The HEPN domain-containing protein from Actinomycetes presents a binder with a mixed chemical problem. Its site combines nonpolar leucine, valine and alanine side chains on helices with a methionine and a tryptophan on the N-terminal loop, while glutamates and arginines lie close by. A binder has to cover the greasy surface without stranding those charges away from water.

Target sequence: MTWEQGQATIEQLLHRGELETVTAQPEFAERSSELCETHIVAARMIVGEDPVGALALAYDAARKVFTSLLLAQGIRPTRSGGHIAVTEAASAQLDPPNRIGRQVDRPRRARNDNEYPSVDTPSATADDARDAIAVAQEAVRAARLVLPHLTPF

The starting design, a helical minibinder of 71 residues: MSEEEREAKARALFRENRGAIRMLIYMFLPGEAAEFGDDPDVPEDVYFANPKAREFIYELLAGELKREAAQ

Predicted structure:
């Protein structure tokens, strides 16, 4: 199957030097996805005591899943692109459905250049973190199912 | 494999991985996803009645069967 969604965005990131083309490595992508499950397990273990930390682990797992999907297609972020290029590429390939795209890019309207978790915005609850963990878990399962079908970009 | 067997296996795969497969349908079949909506409780028969969604799930099944045969 061919992944056509988000092609223009990925080409733009490649042109800007925020992503780079490499040899596609689906076995490394699979290993990276397996490591994402370790983050999910850790997030579940701490969610009751540290929901903010659990949420951070769930987001990190989701980013690693996205990096794995890109790497299976022969694409990786450069140092100048970092986490932002990964999030942008993944959102372009995973929007418009998408619990994961929304979790990573939520609250797009309220987000400034800096994250602003002000006194106006309550800290993440355990339910918020559990929702993020569930989304990350489904993304890992989705990656497992689709990785064998992805072709180099 | 009979067509009935293939359908039963595809439906089992969907049930075991409903959230993940819905996520993939939304990524790969955005036109069809718009018709299904984002209600998590859309009945399984709705996906299997749609020819593109059905074929997509069958392709996922073929990949899983190939992985199992390689073990």
């Amino acid at each position: 199957m061919t992944w056509e969604q988000g092609q223009a965005t990925i080409e733009q990131l490649l042109h800007r030097g925020e992503l780079e083309t490499v040899t596609a490595q689906p076995e490394f992508a699979e290993r990276s996805s397996e490591l994402c499950e370790t983050h999910i397990v850790a997030a579940r273990m701490i969610v009751g005591e540290d929901p903010v930390g659990a949420l951070a682990l769930a987001y990190d797992a989701a980013r690693k899943v996205f990096t794995s999907l890109l790497l299976a297609q022969g694409i990786r972020p450069t140092r100048s692109g970092g986490h932002i290029a990964v999030t942008e590429a993944a959102s372009a390939q995973l929007d418009p459905p998408n619990r994961i795209g929304r979790q990573v890019d939520r609250p797009r309207r309220a987000r400034n250049d800096n994250e602003y978790p002000s006194v106006d915005t309550p800290s993440a609850t355990a339910d918020d973190a559990r929702d993020a963990i569930a989304v990350a878990q489904e993304a890992v399962r989705a990656a497992r199912l689709v990785l064998p079908h992805l072709t180099p970009f | 494999m009979s067509e009935e067997e293939r359908e039963a296996k595809a439906r089992a795969l969907f049930r075991e991985n409903r959230g993940a497969i819905r996520m993939l349908i939304y990524m790969f079949l955005p036109g069809e996803a718009a018709e299904f909506g984002d209600d998590p409780d859309v009945p399984e028969d709705v996906y299997f009645a749609n020819p593109k969604a059905r074929e997509f799930i069958y392709e996922l099944l073929a990949g899983e069967l190939k992985r199992e045969a390689a073990q």

All structures and binding outcomes here are predictions from a modeled interface, not measurements.

At the start, the binder's first helix lies across target Trp3, Leu94 and the stretch from Glu138 to Val146, while its fourth helix reaches target Met1, Arg144 and Leu145. Each design is made from the current lead and compared with it.

## Design 1: Phe28Tyr and Phe56Asn

Binder Phe28, on the first helix, rests against target Met1, Trp3 and Val146, and binder Phe56, on the fourth, also touches that methionine. Changing them to tyrosine and asparagine is predicted to diminish binding greatly. The binder can no longer be placed with confidence. Both substitutions bring polar groups to a nonpolar patch, so either could be responsible.

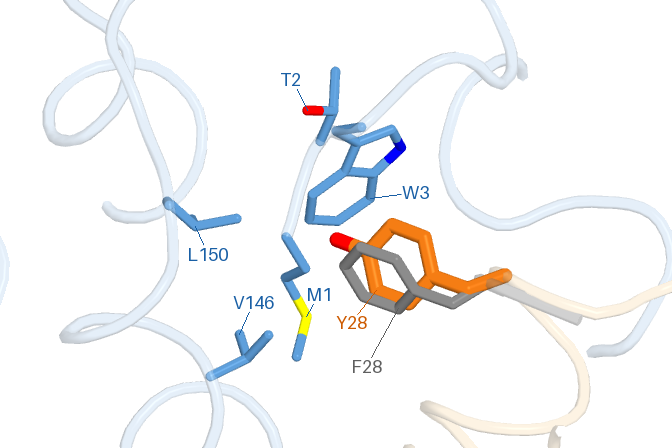
Phe28Tyr, overlaid on the earlier pose, with the old side chain in gray, the new one in orange and target residues including Met1, Trp3 and Val146 in blue. Only one of the repeated predictions is pictured each time, with dashes for its possible hydrogen bonds; the text goes by what most predictions agree on, which may be fewer bonds.

## Design 2: Met27Val

Valine replaces binder Met27, a first-helix residue touching target Trp3 and Leu94. Computed binding stays about level. Valine keeps both neighbors and adds target Gln93, suggesting that a shorter nonpolar side chain suffices here. The starting design remains the current lead.

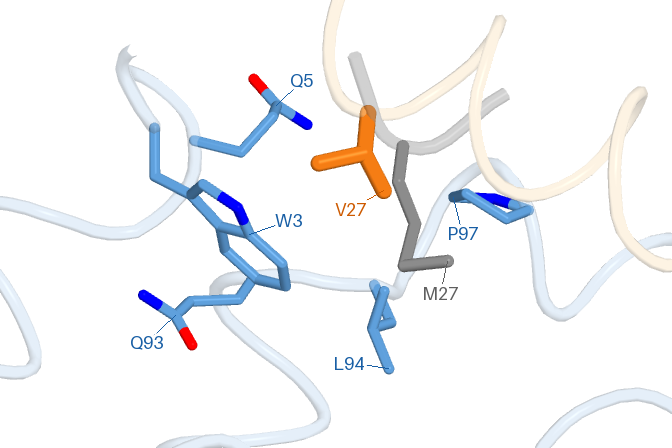
Met27Val beside target Trp3, Gln93 and Leu94.

## Design 3: Tyr26Gly and Glu59Thr

Tyr26, on the binder's first helix, only grazes target Gln5 and Pro97, while Glu59, on its fourth, touches target Met1. With glycine and threonine in their places, computed binding goes up, and both substitutions are carried forward.

Gly26 just brushes target Leu94. Thr59 keeps the methionine contact, leans against target His149 and hydrogen bonds to it through the binder backbone. This added contact may explain the gain, although removing a bulky, little-used ring could also contribute.

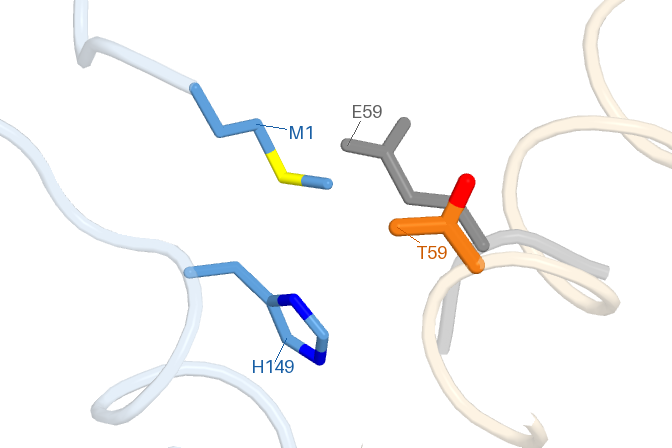
Glu59Thr with target Met1 and His149.

## Design 4: Met23Leu

Binder Met23 extends from the first helix to target Ile100, Glu138, Ala139 and Ala142. Leucine at this position leaves predicted binding essentially unchanged. It sits against target Leu94 and Ile100, apparently trading one nonpolar fit for a comparable one, and it is not kept.

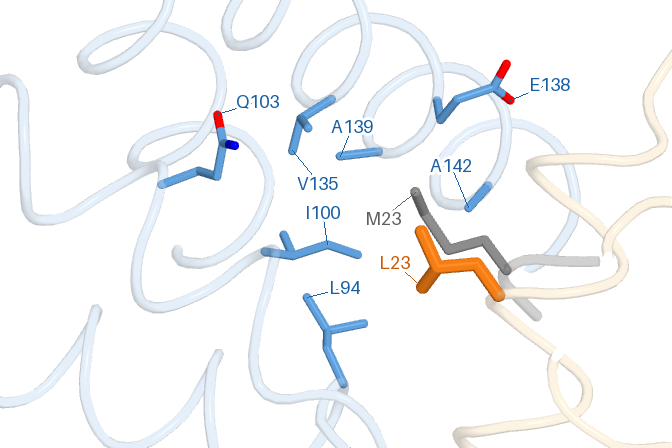
Met23Leu among target Leu94, Ile100, Glu138 and Ala142.

## Design 5: Met23Lys

The same methionine, with target Ile100 and Glu138 among its neighbors, now becomes lysine. The substitution is predicted to boost binding, and this design becomes the current lead.

Lys23 still touches both residues and forms a salt bridge with Glu138. Lysine probably suits the spot because its hydrocarbon stem can pack while its tip pairs with the carboxylate. The pose also shifts: binder Arg67 gains a salt bridge to target Glu30 and packing against target Arg144, while binder Ala20 loses its backbone hydrogen bond to target Glu138 and binder Phe28 leaves target Leu150.

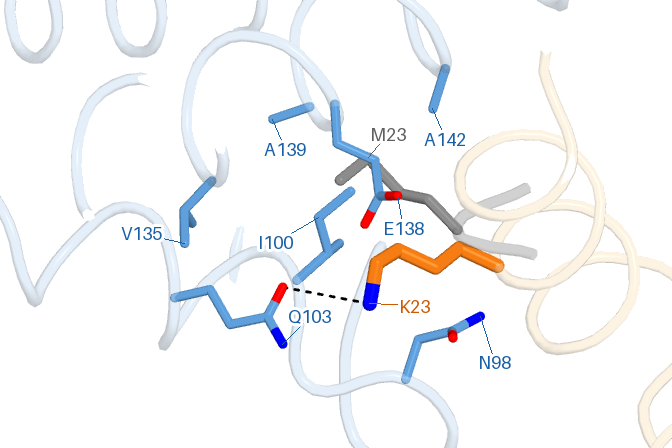
Met23Lys near target Ile100, Glu138 and Ala142.

## Design 6: Asn17Lys and Ile21Trp

Asn17 and Ile21, a turn apart on the binder's first helix, both touch target Leu145. When they become lysine and tryptophan, computed binding goes down sharply, and no reliable pose emerges. The large indole may crowd the leucine, or the new charge may be repelled by nearby target Arg141; the two effects cannot be separated.

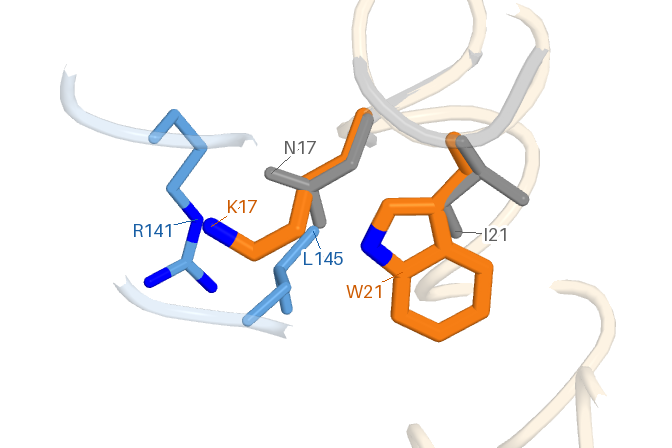
Asn17Lys and Ile21Trp, overlaid on the earlier pose, with target Arg141 and Leu145.

## Design 7: Arg22His and Phe28Tyr

Histidine replaces binder Arg22, a first-helix residue with no lasting target contact, and tyrosine replaces binder Phe28 beside target Met1, Trp3 and Val146. A large drop in predicted binding follows.

The binder adopts a different pose, in which Tyr28 touches target Ile46 and hydrogen bonds to target Asp50, while His22 remains unengaged. The hydroxyl may fit poorly in the original nonpolar pocket, though a role for the histidine is not excluded.

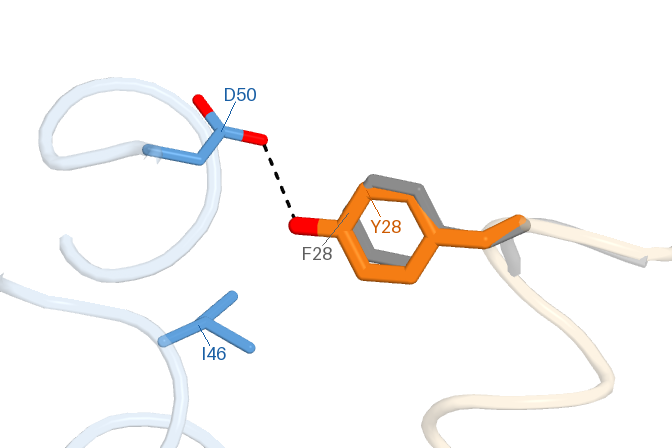
Phe28Tyr with target Ile46 and Asp50, the old binder overlaid on the new pose.

## Design 8: Ala20Met and Ile25Leu

On the binder's first helix, Ala20 touches target Arg141 and Ala142, whereas Ile25 has no regular partner. Substituting methionine and leucine is predicted to boost binding, and both pass into the current lead.

Met20 lies along target Glu138 and Ala142, and Leu25 stays out of contact. Binder Met27 now touches target Gln5 and makes backbone-to-backbone hydrogen bonds with target Glu4 and Gln5. In exchange, binder Asn17 and Ile21 release target Leu145, and the salt bridge to target Glu30 disappears. The pair may seat the helix more snugly against the target's N-terminal loop, but neither can be credited alone.

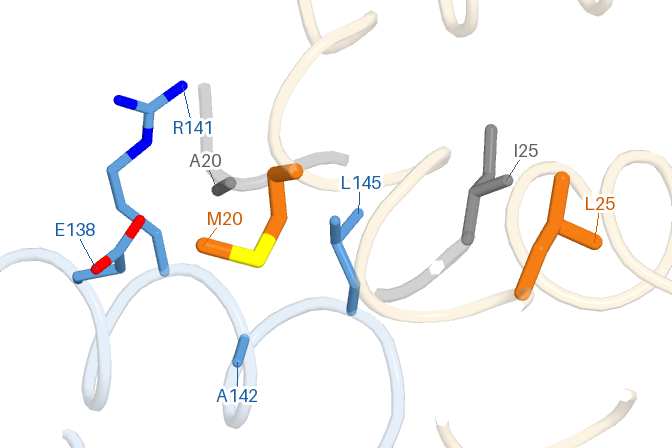
Ala20Met and Ile25Leu with target Glu138, Arg141, Ala142 and Leu145.

## Design 9: Lys23Leu

Leucine takes the place of binder Lys23, the salt-bridge partner of target Glu138. Computed binding falls steeply. Leu23 touches target Asn98 instead, and the lost charge pair is the likely cause. Leucine can match methionine in Design 4, presumably because there it has no salt bridge to replace.

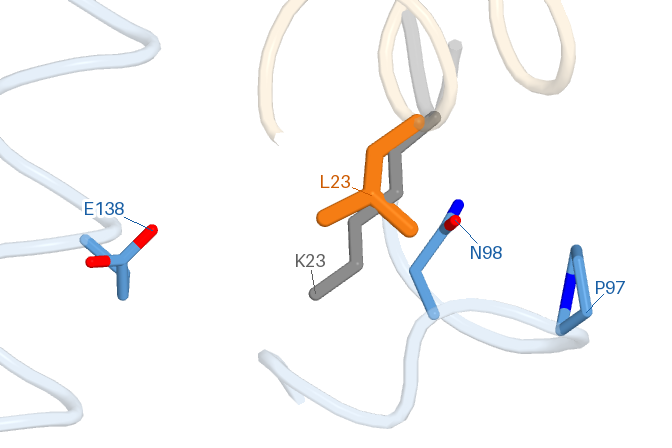
Lys23Leu with target Pro97, Asn98 and Glu138.

## Design 10: Phe28Tyr and Arg67Tyr

In the current lead, Phe28 nestles among target Met1, Thr2, Trp3, Val146 and Leu150. Arg67, on the binder's fourth helix, lies against target Arg144 and hydrogen bonds to its backbone despite their like charges. Turning both binder residues into tyrosine is predicted to diminish binding severely, leaving no dependable pose. Any relief from repulsion seems outweighed by burying a hydroxyl, losing the arginine's hydrogen bond, or both.

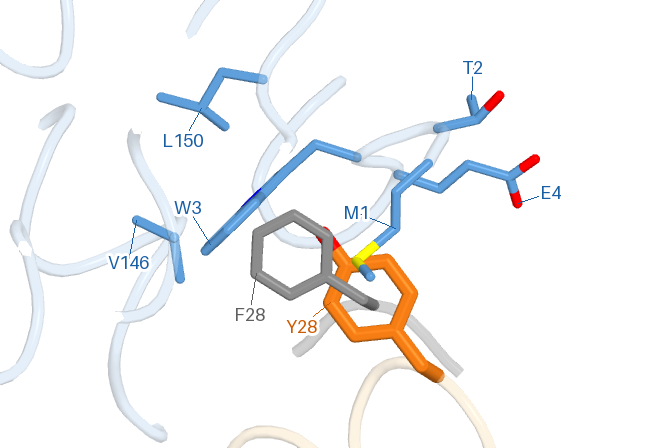
Phe28Tyr among target Met1, Thr2, Trp3, Val146 and Leu150.

## Design 11: Leu60Pro

Binder Leu60, which meets target Leu145 from the fourth helix, becomes proline. Computed binding goes far down. Pro60 still touches that leucine, as binder Leu13, Asn17 and Met20 now do. However, binder Met27 loses its backbone bonds to the target's loop, and binder Phe28 loses target Thr2. Proline lacks the amide hydrogen a helix relies on, so it probably distorts the helix and unseats the binder.

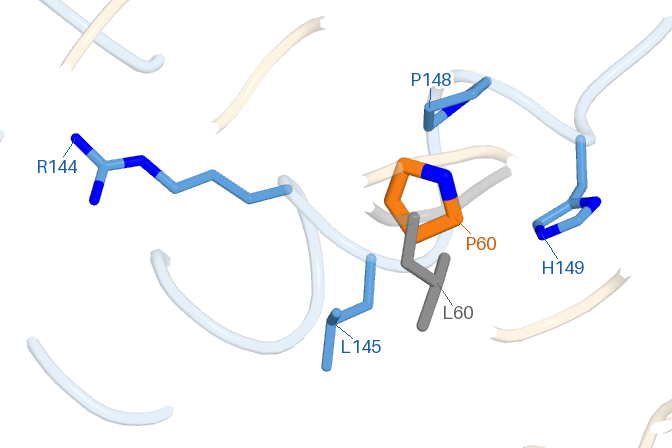
Leu60Pro near target Arg144, Leu145 and His149, the old binder overlaid on the new pose.

## Design 12: Leu13Asp

Aspartate replaces Leu13, a residue of the binder's first helix that only skims target Leu145. The predicted loss of binding is large. Asp13 has no persistent target partner, and the contacts do not explain so great an effect. The charge may disturb the binder's own packing.

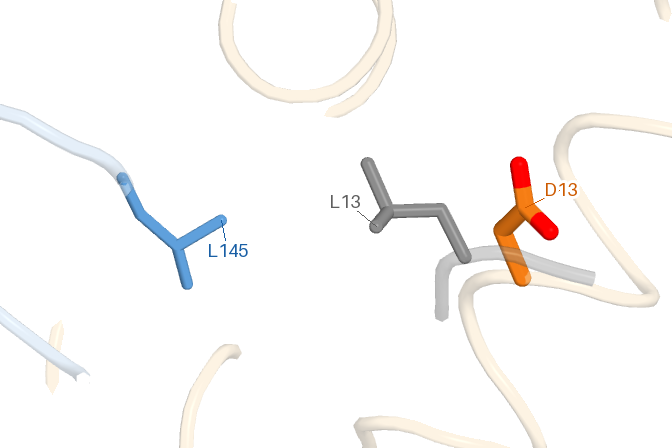
Leu13Asp and target Leu145.

## Design 13: Phe28Leu and Leu60Phe

Two binder side chains trade identities: Phe28, in the pocket around target Trp3 and Val146, and Leu60, against target Leu145. The exchange is predicted to diminish binding greatly, and the binder's placement becomes uncertain. Since both positions stay nonpolar, shape probably matters: leucine may underfill the pocket, or phenylalanine may crowd its new surroundings.

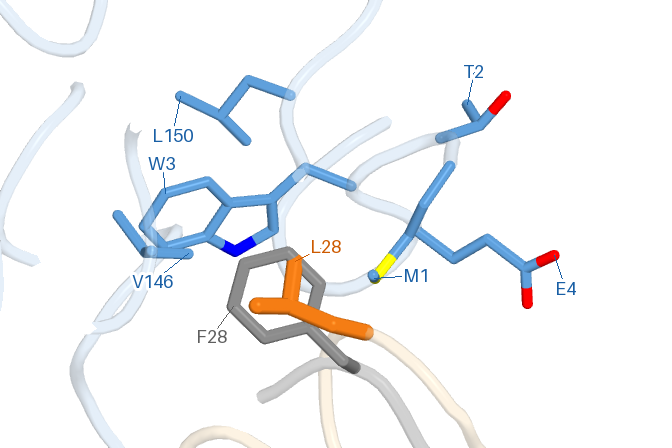
Phe28Leu with target Met1, Trp3, Val146 and Leu150.

## Design 14: Thr59Asn and Gly63Gln

Binder Thr59 touches target Met1 and His149, with a backbone hydrogen bond to the histidine, which binder Gly63 barely reaches from a turn along. With asparagine and glutamine there, computed binding drops heavily. No trustworthy pose remains. Asparagine lacks threonine's methyl group, and glutamine adds bulk where there may be little room; either could spoil the fit.

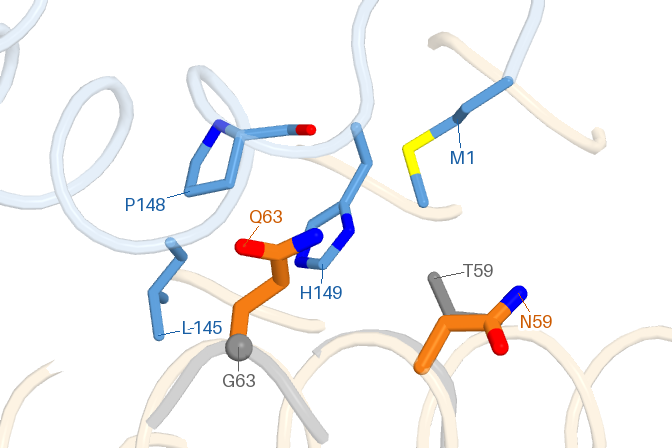
Thr59Asn and Gly63Gln, overlaid on the earlier pose, with target Met1, Pro148 and His149.

## Design 15: Val42Asp and Thr59Pro

Val42, in a binder loop without stable target contacts, becomes aspartate, while proline replaces binder Thr59 beside target Met1 and His149. Computed binding goes down by a wide margin, and the complex has no convincing arrangement. Proline in the fourth helix is a plausible cause, as in Design 11, but the loop charge is not tested separately.

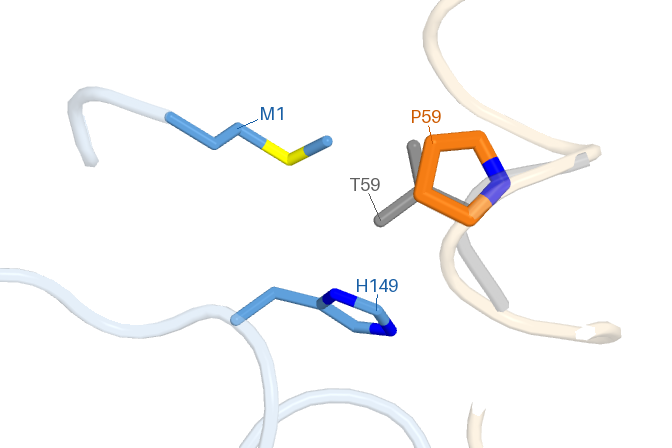
Thr59Pro beside target Met1 and His149.

## Design 16: Phe28Tyr and Arg67Lys

Tyrosine replaces binder Phe28 in the pocket by target Trp3, and lysine replaces binder Arg67 next to target Arg144. Together they are predicted to diminish binding sharply, with no well-defined pose. Lysine preserves the charge, so suspicion falls on the tyrosine, although lysine may not reproduce arginine's hydrogen bond.

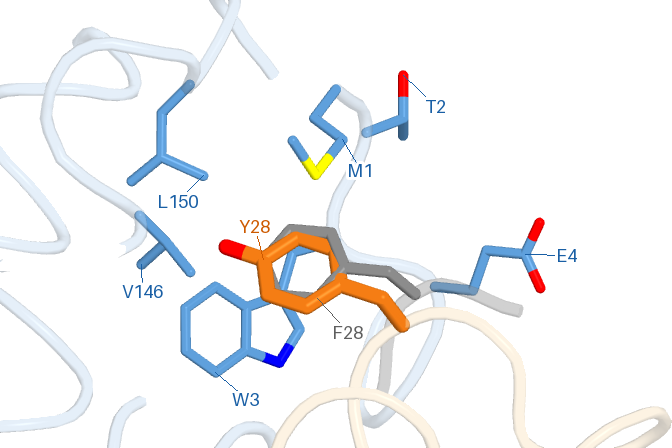
Phe28Tyr near target Met1, Trp3, Glu4 and Val146.

## Design 17: Met27Gln

Binder Met27 touches target Trp3, Gln5 and Leu94, and its backbone pairs with target Glu4 and Gln5. With glutamine there, computed binding goes down, and the current lead stands. Gln27 retains these contacts and adds hydrogen bonds to the backbone of target Leu94 and Asp95. They probably fail to repay the cost of stripping water from an amide, a cost that valine avoids in Design 2.

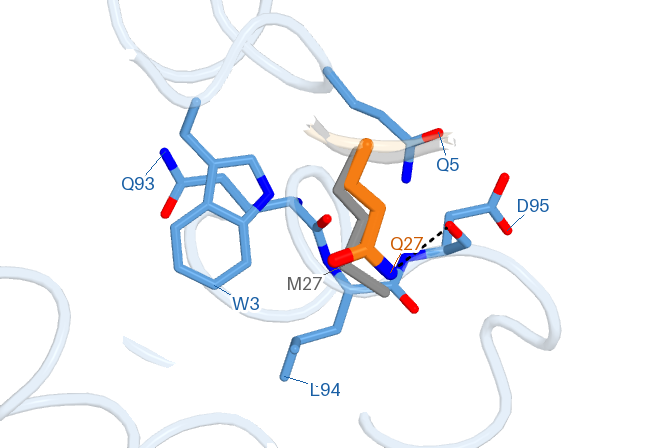
Met27Gln with target Trp3, Gln5, Leu94 and Asp95.

## What the target wants

Design 8 is the best overall. It carries Ala20Met, Met23Lys, Ile25Leu, Tyr26Gly and Glu59Thr, has a confidently modeled interface, and is predicted to bind far better than the starting design.

Final sequence: MSEEEREAKARALFRENRGMIRKLLGMFLPGEAAEFGDDPDVPEDVYFANPKAREFIYTLLAGELKREAAQ

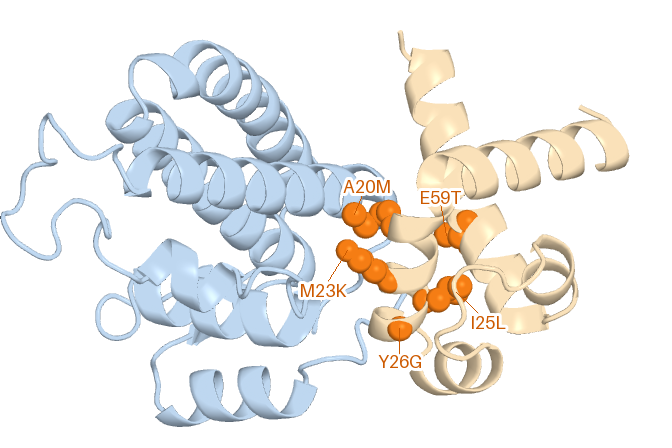
The final complex, with the target in pale blue, the binder in pale orange and side chains that differ from the start as orange spheres.

The predictions favor a nonpolar center. On the binder's first helix, Met20 covers target Ala142, Leu24 meets target Leu145 and Val146, and a nonpolar residue at 27 lies against target Trp3 and Leu94, its backbone bonded to the N-terminal loop. Phenylalanine appears best at binder position 28: every design that replaces it fares far worse, though none changes it alone. From the fourth helix, Phe56 and Thr59 cover target Met1, Thr59 also engages target His149, and Leu60 meets target Leu145.

Around this center, the models favor charges with partners, most clearly binder Lys23 opposite target Glu138. Binder Glu64 and Arg67 engage target Arg144, though their separate contributions are untested. The predictions argue against polar groups in the nonpolar patch, proline in the fourth helix and aspartate at binder position 13 and, less certainly, against extra bulk at binder positions 21, 60 and 63.